Engineer: The target is the HTH rpiR-type domain of the transcriptional regulator MurR from Escherichia coli.

Target sequence: MLYLTKISNAGSEFTENEQKIADFLQANVSELQSVSSRQMAKQLGISQSSIVKFAQKLGAQGFTELRMALIGEYSAS

Starting minibinder: SNEKEAKAIAKEAMKIMRKGFKKEAIKNVKKMLDKGGLKAAKTIMIVYASDQKDDFEKKVKNQLKSEEGVKYLYKALKKEISQ

Predicted starting complex, target first:
Amino acid sequence: MLYLTKISNAGSEFTENEQKIADFLQANVSELQSVSSRQMAKQLGISQSSIVKFAQKLGAQGFTELRMALIGEYSAS
Amino acid sequence: SNEKEAKAIAKEAMKIMRKGFKKEAIKNVKKMLDKGGLKAAKTIMIVYASDQKDDFEKKVKNQLKSEEGVKYLYKALKKEISQ
Repeated sequence: MLYLTKISNAGSEFTENEQKIADFLQANVSELQSVSSRQMAKQLGISQSSIVKFAQKLGAQGFTELRMALIGEYSAS
Repeated sequence: SNEKEAKAIAKEAMKIMRKGFKKEAIKNVKKMLDKGGLKAAKTIMIVYASDQKDDFEKKVKNQLKSEEGVKYLYKALKKEISQ
């Protein structure tokens, strides 16, 4: 299952902070190459570790892997 | 040289990526690179570098400043990811 689909389907299972991350990724998928984990954490007012744990919840080892996969999924569609 | 620097950047990126990415994710990066060419190489390295230490990010940004630098980095990255 693609990560974008996984995020879309799991919305009711997310905590408040996870929902912030999910909303940001869905709204900004076309520009993910511009936003590091550090910048995303600052913009959302959450810790970098929360972003890493979110990526791991989706099956990635960390956020860089998730971000790369999302960019690949978006570019393929 | 620009080519020598590109080779060093690609080797370092792949070393760290193989430690930090699942095998399926590395295969997906290879597919992105094969399909997207120079543009994909630039995107992959911008994304990867933005999560690294400042000195590595600076090296990548410097390499990406010119079309020649992008071409060398693409070539080096294709070679490294195929190994």

Analyst: Every structure and binding outcome here is predicted, not measured.

Engineer: The first trial changes the binder's F to Y at position 21 and K to H at position 22. What happens?

Analyst: In a binder loop, F21 rests against the target's T64, E65 and M68, while K22 touches Q61 and E65 and hydrogen-bonds with G59 and E65. Computed binding stays about level, so the start remains the running best. Y21 loses target M68, whose backbone gains a bond from binder N28. H22 still bonds with G59 and E65, so the pair may preserve enough of the original fit.

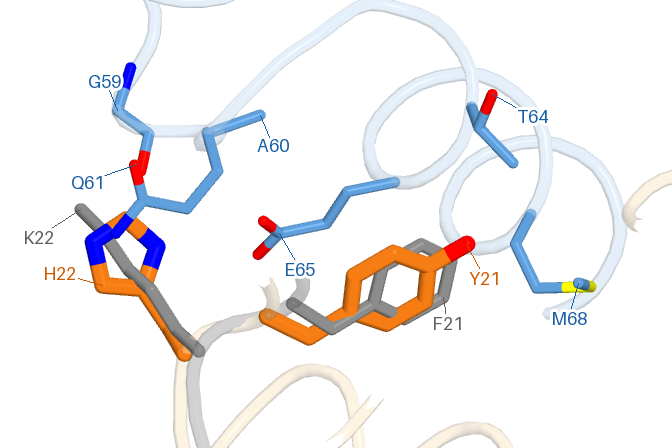
F to Y at position 21 and K to H at position 22 (old side chains gray, new orange), with target residues including G59, T64, E65 and M68 in blue. These views use one predicted model apiece and draw its polar contacts as dashes; some don't hold up in repeat predictions, and the text doesn't count them.

Engineer: What about K to T at position 22 alone?

Analyst: The lysine reaches the backbone of target G59 and lies against Q61 and E65. This trial scores about the same as the running best. Threonine gives up the G59 bond but adds one to E65, which suggests that the G59 bond is replaceable.

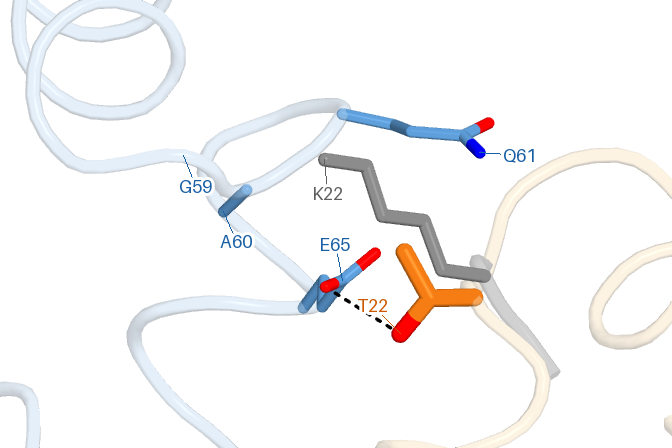
K to T at position 22, with target G59, A60, Q61 and E65.

Engineer: And D to Q at position 54?

Analyst: Binder D54 sits in a loop with no lasting target contact. Computed binding hardly moves. Glutamine finds no steady partner either, and although binder F21 slips off target M68, there is no evident cost.

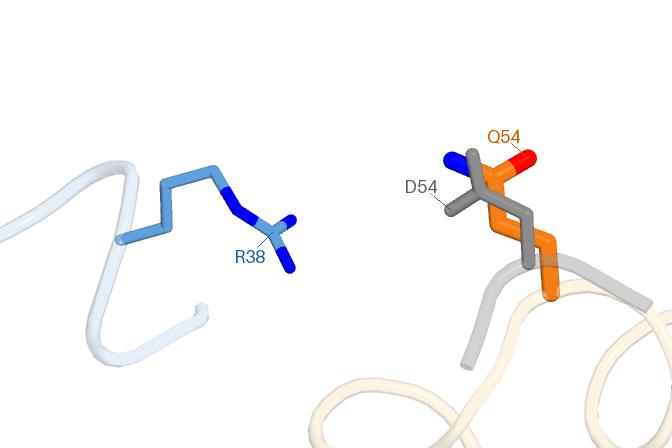
D to Q at position 54, with target R38.

Engineer: How does G to H at position 20 fare?

Analyst: This glycine in the binder's first helix only grazes the target's Q61 and E65. The mutation is computed to be neutral. Histidine grazes the same pair, so its ring apparently adds little to the interface.

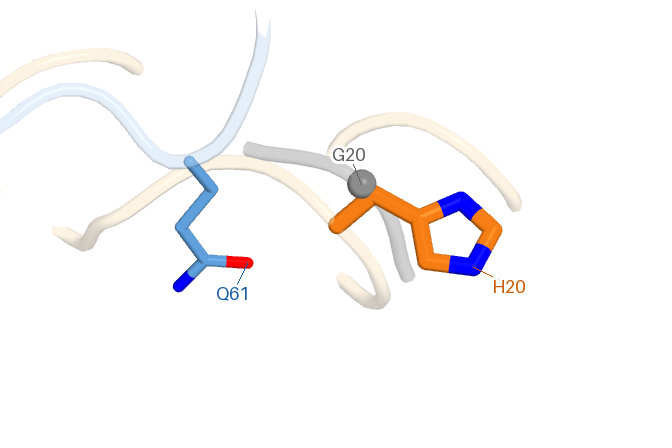
G to H at position 20, with target Q61.

Engineer: Next is I to L at position 46.

Analyst: I46, in the binder's third helix, just brushes target Q33. The variant scores level with the running best. Leucine settles against Q33, and binder V29, T43 and Y48 pick up target M68, I71 and T64, respectively. Added contacts need not mean stronger predicted binding.

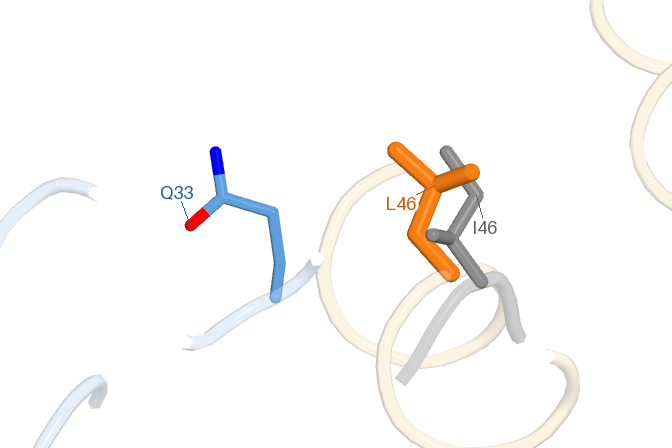
I to L at position 46, with target Q33.

Engineer: What if the mutation is I to D at position 46?

Analyst: That replaces the same light touch on target Q33, and computed binding is again essentially unchanged. Aspartate also only skims Q33. With both a hydrophobic and a charged replacement tolerated, this position probably lies at the rim.

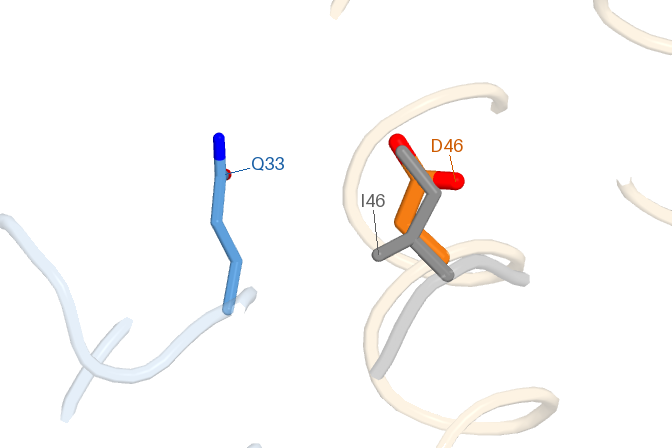
I to D at position 46, with target Q33.

Engineer: What does K to D at position 35 do?

Analyst: K35, in the binder's second helix, scarcely reaches target A76. Reversing its charge makes no real difference to computed binding. Aspartate has no stable target contact, and the lysine's was probably too faint to matter.

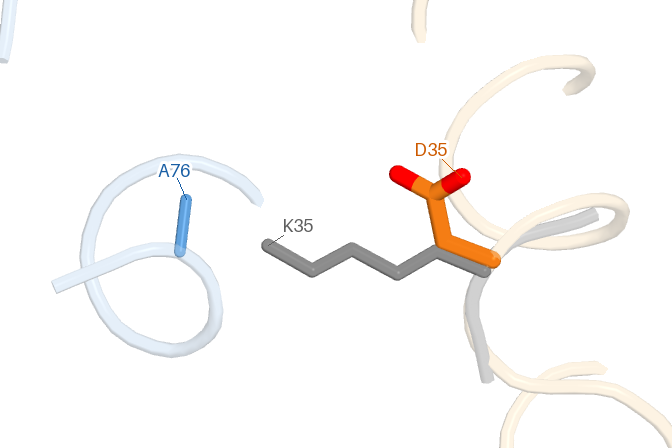
K to D at position 35, with target A76.

Engineer: In the same helix, what about M to L at position 32?

Analyst: Binder M32 lies across the target's helical residues M68 and G72. Computed binding goes down. Leucine keeps G72 but loses M68, though binder V29 now touches that residue. The shorter, branched side chain probably cannot span the patch as flexible methionine does.

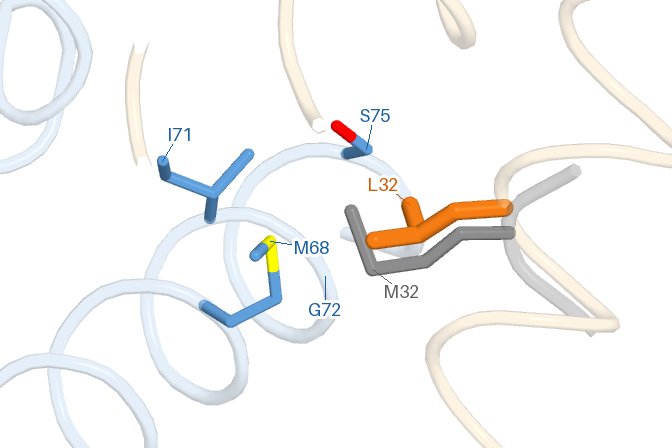
M to L at position 32, with target M68, I71, G72 and S75.

Engineer: How about F to I at position 21?

Analyst: The binder's ring covers target T64, E65 and M68. This mutation is computed to be unfavorable. The complex has no reliable predicted arrangement, so the new contacts are unknown. Since tyrosine is tolerated in the first trial, a flat ring may fit this loop better than a side chain that branches near the backbone.

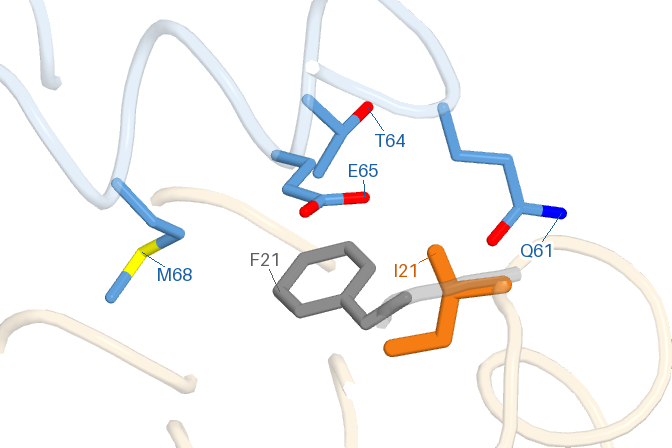
F to I at position 21, with target Q61, T64, E65 and M68.

Engineer: And D to W at position 51?

Analyst: From a binder loop, D51 forms a salt bridge with target R67 and both touches and hydrogen-bonds to T64. The variant scores far below the running best. Its placement on the target is uncertain, but tryptophan cannot supply a negative charge for R67 and may be too bulky for the site.

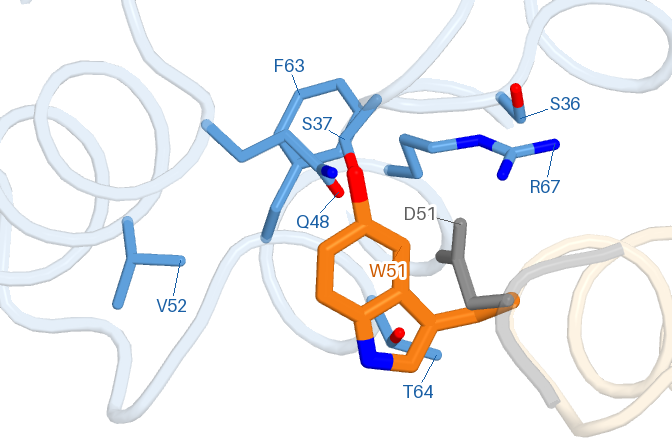
D to W at position 51, with target residues including S37, T64 and R67.

Engineer: What comes of G to Q at position 20?

Analyst: The glycine has only its glancing contact with target Q61 and E65. Computed binding goes up, and this design becomes the running best. Glutamine touches those residues just as lightly, so the contacts do not explain the gain. It might stabilize the helix better than either glycine or histidine.

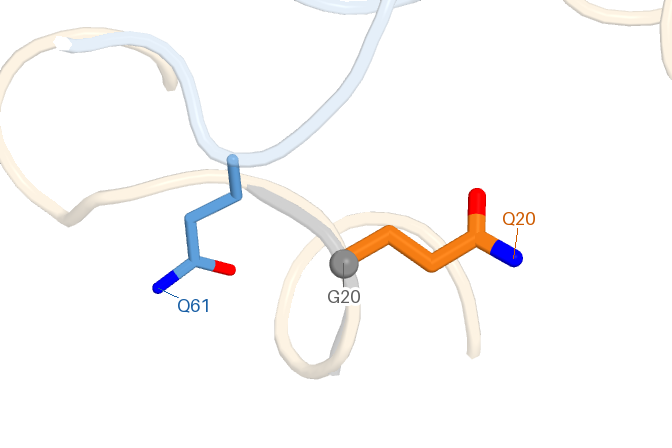
G to Q at position 20, with target Q61.

Engineer: With Q20 carried forward, the next trial pairs S to D at position 50 with E to R at position 57.

Analyst: S50, in the binder's third helix, hydrogen-bonds to target R67, while E57, in the fourth, has no steady partner. The pair scores slightly below the running best. D50 trades that bond for a backbone bond to target R38, and R57 brings its positive charge close to the same arginine. Binder D51 also loses its packing against target T64 and a bond it has in the running best to the S37 backbone. Either mutation could be responsible.

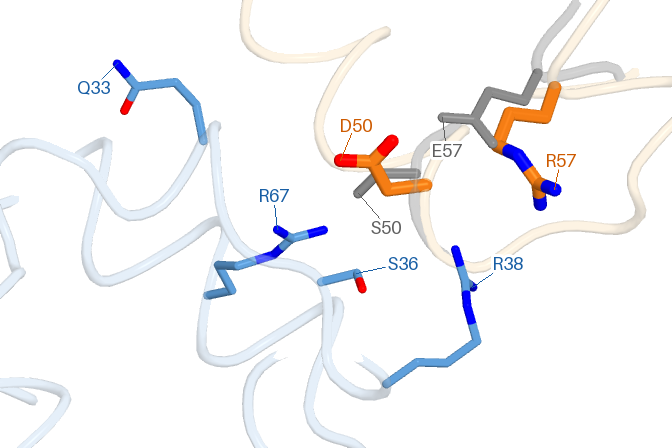
S to D at position 50 and E to R at position 57, with target Q33, S36, R38 and R67.

Engineer: What about D to E at position 51?

Analyst: Binder D51 pairs with target R67 and bonds to T64 and the S37 backbone. Computed binding goes up sharply, making this the running best. Glutamate keeps the salt bridge and the S37 backbone bond, adds a bond to the S37 side chain, and nestles against S36, S37 and T64. Its extra reach seems to suit this design, despite losing the T64 bond and binder V47's backbone bond to R67.

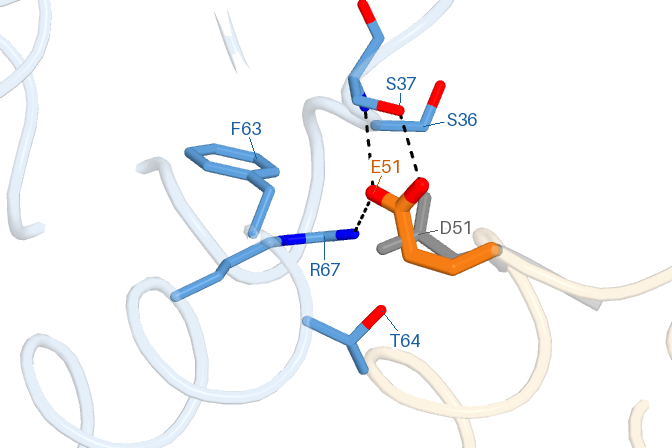
D to E at position 51, with target S36, S37, F63, T64 and R67.

Engineer: Now that the binder has Q20 and E51, how does S to D at position 50 do alone?

Analyst: The serine still hydrogen-bonds to target R67. Replacing it is computed to be strongly unfavorable. D50 touches target S36 and forms a salt bridge with R67, and binder D54 forms one with target R38. But binder T43 loses its hold on target Q33, and binder V47 leaves target I71. An acid beside E51 may compete for R67 and shift the helix, outweighing the new charge pairs.

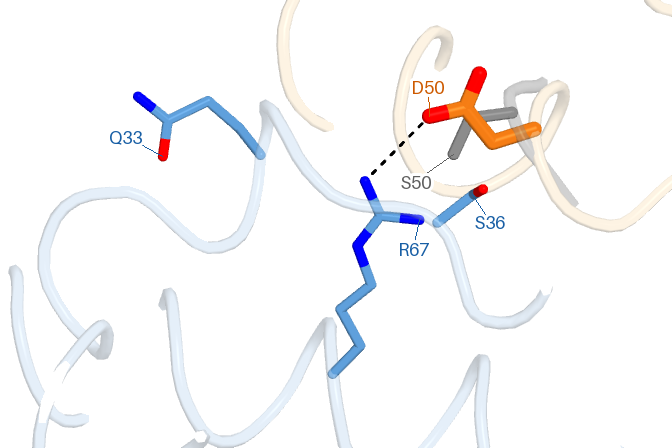
S to D at position 50, with target Q33, S36 and R67.

Engineer: And E to R at position 57 alone?

Analyst: Binder E57 makes no consistent target contact. The mutation scores below the running best. Arginine makes none either, so contacts offer no explanation. Longer-range repulsion from target R38 is one possibility.

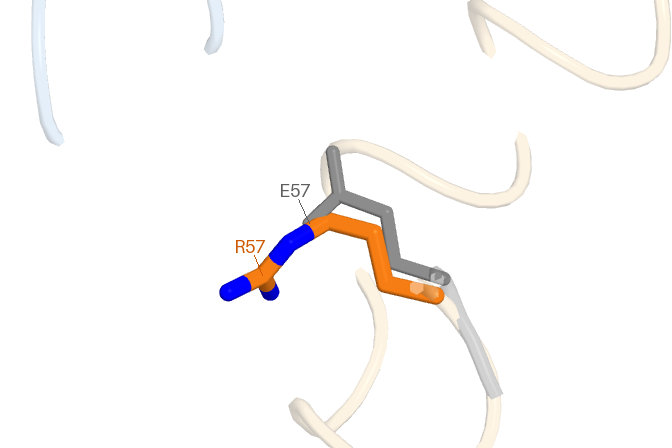
E to R at position 57, with no target residue near enough to show.

Engineer: What happens with V to T at position 29 plus S to D at position 50?

Analyst: V29, in the binder's second helix, lightly touches target M68, and S50 bonds to target R67. Computed binding goes down steeply. T29 remains marginal, while D50 pairs with R67 and contacts target S36 and R38. Despite new packing elsewhere, binder T43 again loses target Q33. The aspartate alone causes a large drop, so threonine's effect is unclear.

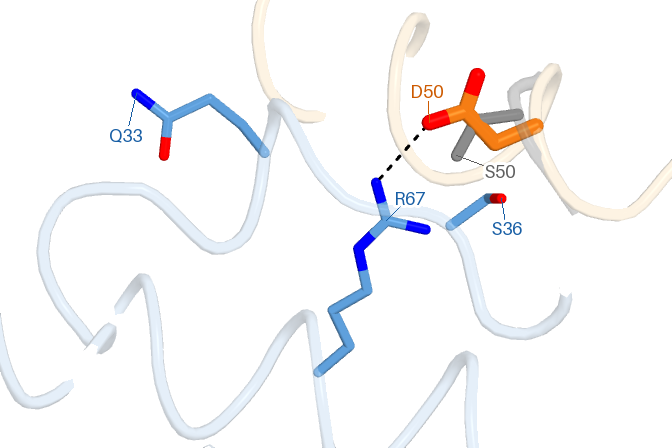
S to D at position 50, one of this trial's mutations, with target Q33, S36 and R67.

Engineer: And M to Q at position 32 with S to D at position 50?

Analyst: Binder M32 covers target M68 and G72, and S50 has its bond to target R67. This combination scores far below the running best. Q32 keeps G72 and bonds to the M68 backbone, and D50 bridges to R67. Other binder residues gain packing, but T43 loses target Q33 and I44 loses target M68. The aspartate could account for the drop, leaving glutamine's share unknown.

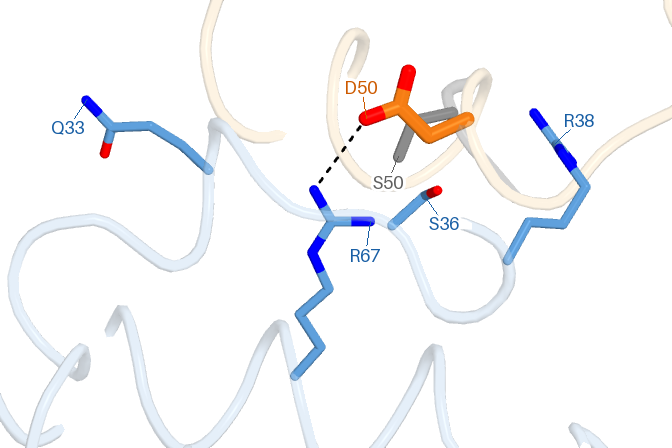
S to D at position 50, with target Q33, S36, R38 and R67.

Engineer: How does F to N at position 21 compare?

Analyst: The phenylalanine still rests on target T64, E65 and M68. The mutation is computed to be slightly unfavorable. Asparagine retains only E65, and some packing elsewhere is lost, but binder K19 and Q20 gain hydrogen bonds to target Q61 and T64. These may partly make up for the missing ring. Isoleucine costs more, albeit in a different background, so hydrophobicity alone seems insufficient here.

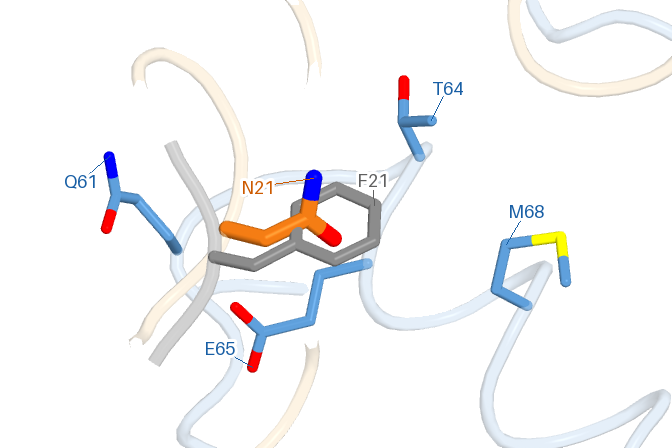
F to N at position 21, with target Q61, T64, E65 and M68.

Engineer: What about Y to V at position 48 together with E to D at position 51?

Analyst: Y48, in the binder's third helix, skims target T64 and M68, while E51 engages target S36, S37, T64 and R67. The pair scores slightly above the running best and replaces it. V48 stays peripheral. D51 keeps the S37 bonds and the R67 salt bridge but not glutamate's packing. Binder V29 gains target M68, T43 takes over target I71 from V47, and K22 adds a backbone bond to target Q61. The smaller valine may let the binder settle so that aspartate's reach is enough, but neither mutation is tried alone on this running best.

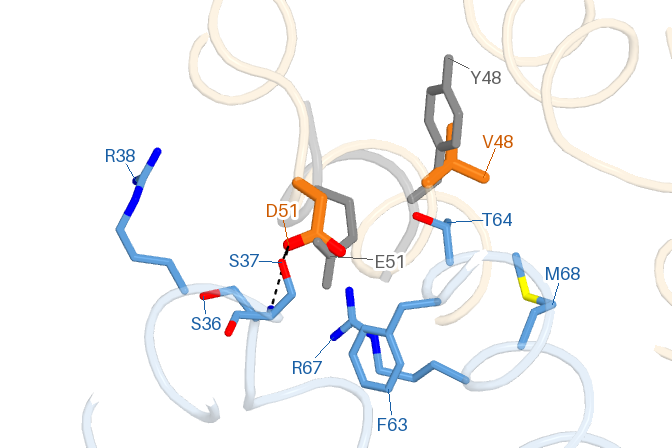
Y to V at position 48 and E to D at position 51, with target residues including S37, T64, R67 and M68.

Engineer: Which design is best overall?

Analyst: That last one, which scores far above the start and has a confidently predicted interface. It carries G to Q at position 20 and Y to V at position 48, with position 51 back to aspartate.

Its sequence: SNEKEAKAIAKEAMKIMRKQFKKEAIKNVKKMLDKGGLKAAKTIMIVVASDQKDDFEKKVKNQLKSEEGVKYLYKALKKEISQ

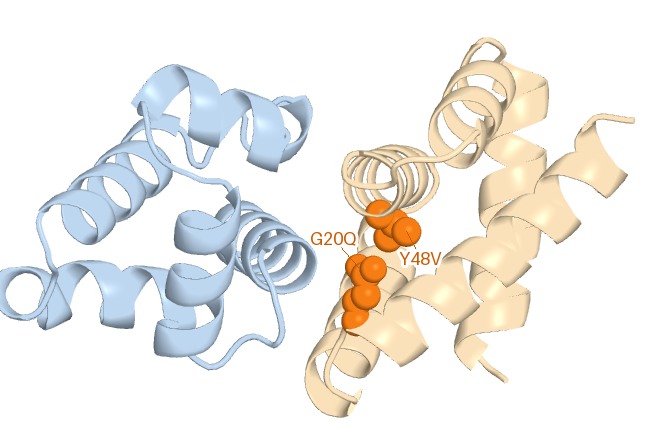
The final complex, with the target pale blue, the binder pale orange and side chains that differ from the start as orange spheres.

Engineer: So what does this target want from a binder?

Analyst: The predictions favor an acid at binder position 51, facing target R67 and S37, with the choice of aspartate or glutamate apparently depending on its neighbors. Beside it they favor neutral serine at 50, with T43 and V47 holding the helix against target Q33. The target's M68 and its surroundings take nonpolar packing from an aromatic ring at 21, methionine at 32, and binder V29, I44 and V47. Glutamine is favored at 20, and valine at 48 in company with D51, though both are peripheral.

Positions 22, 35, 46 and 54 tolerate the replacements tried. The predictions argue against tryptophan at 51, aspartate at 50, leucine at 32, arginine at 57, and isoleucine or, more mildly, asparagine at 21.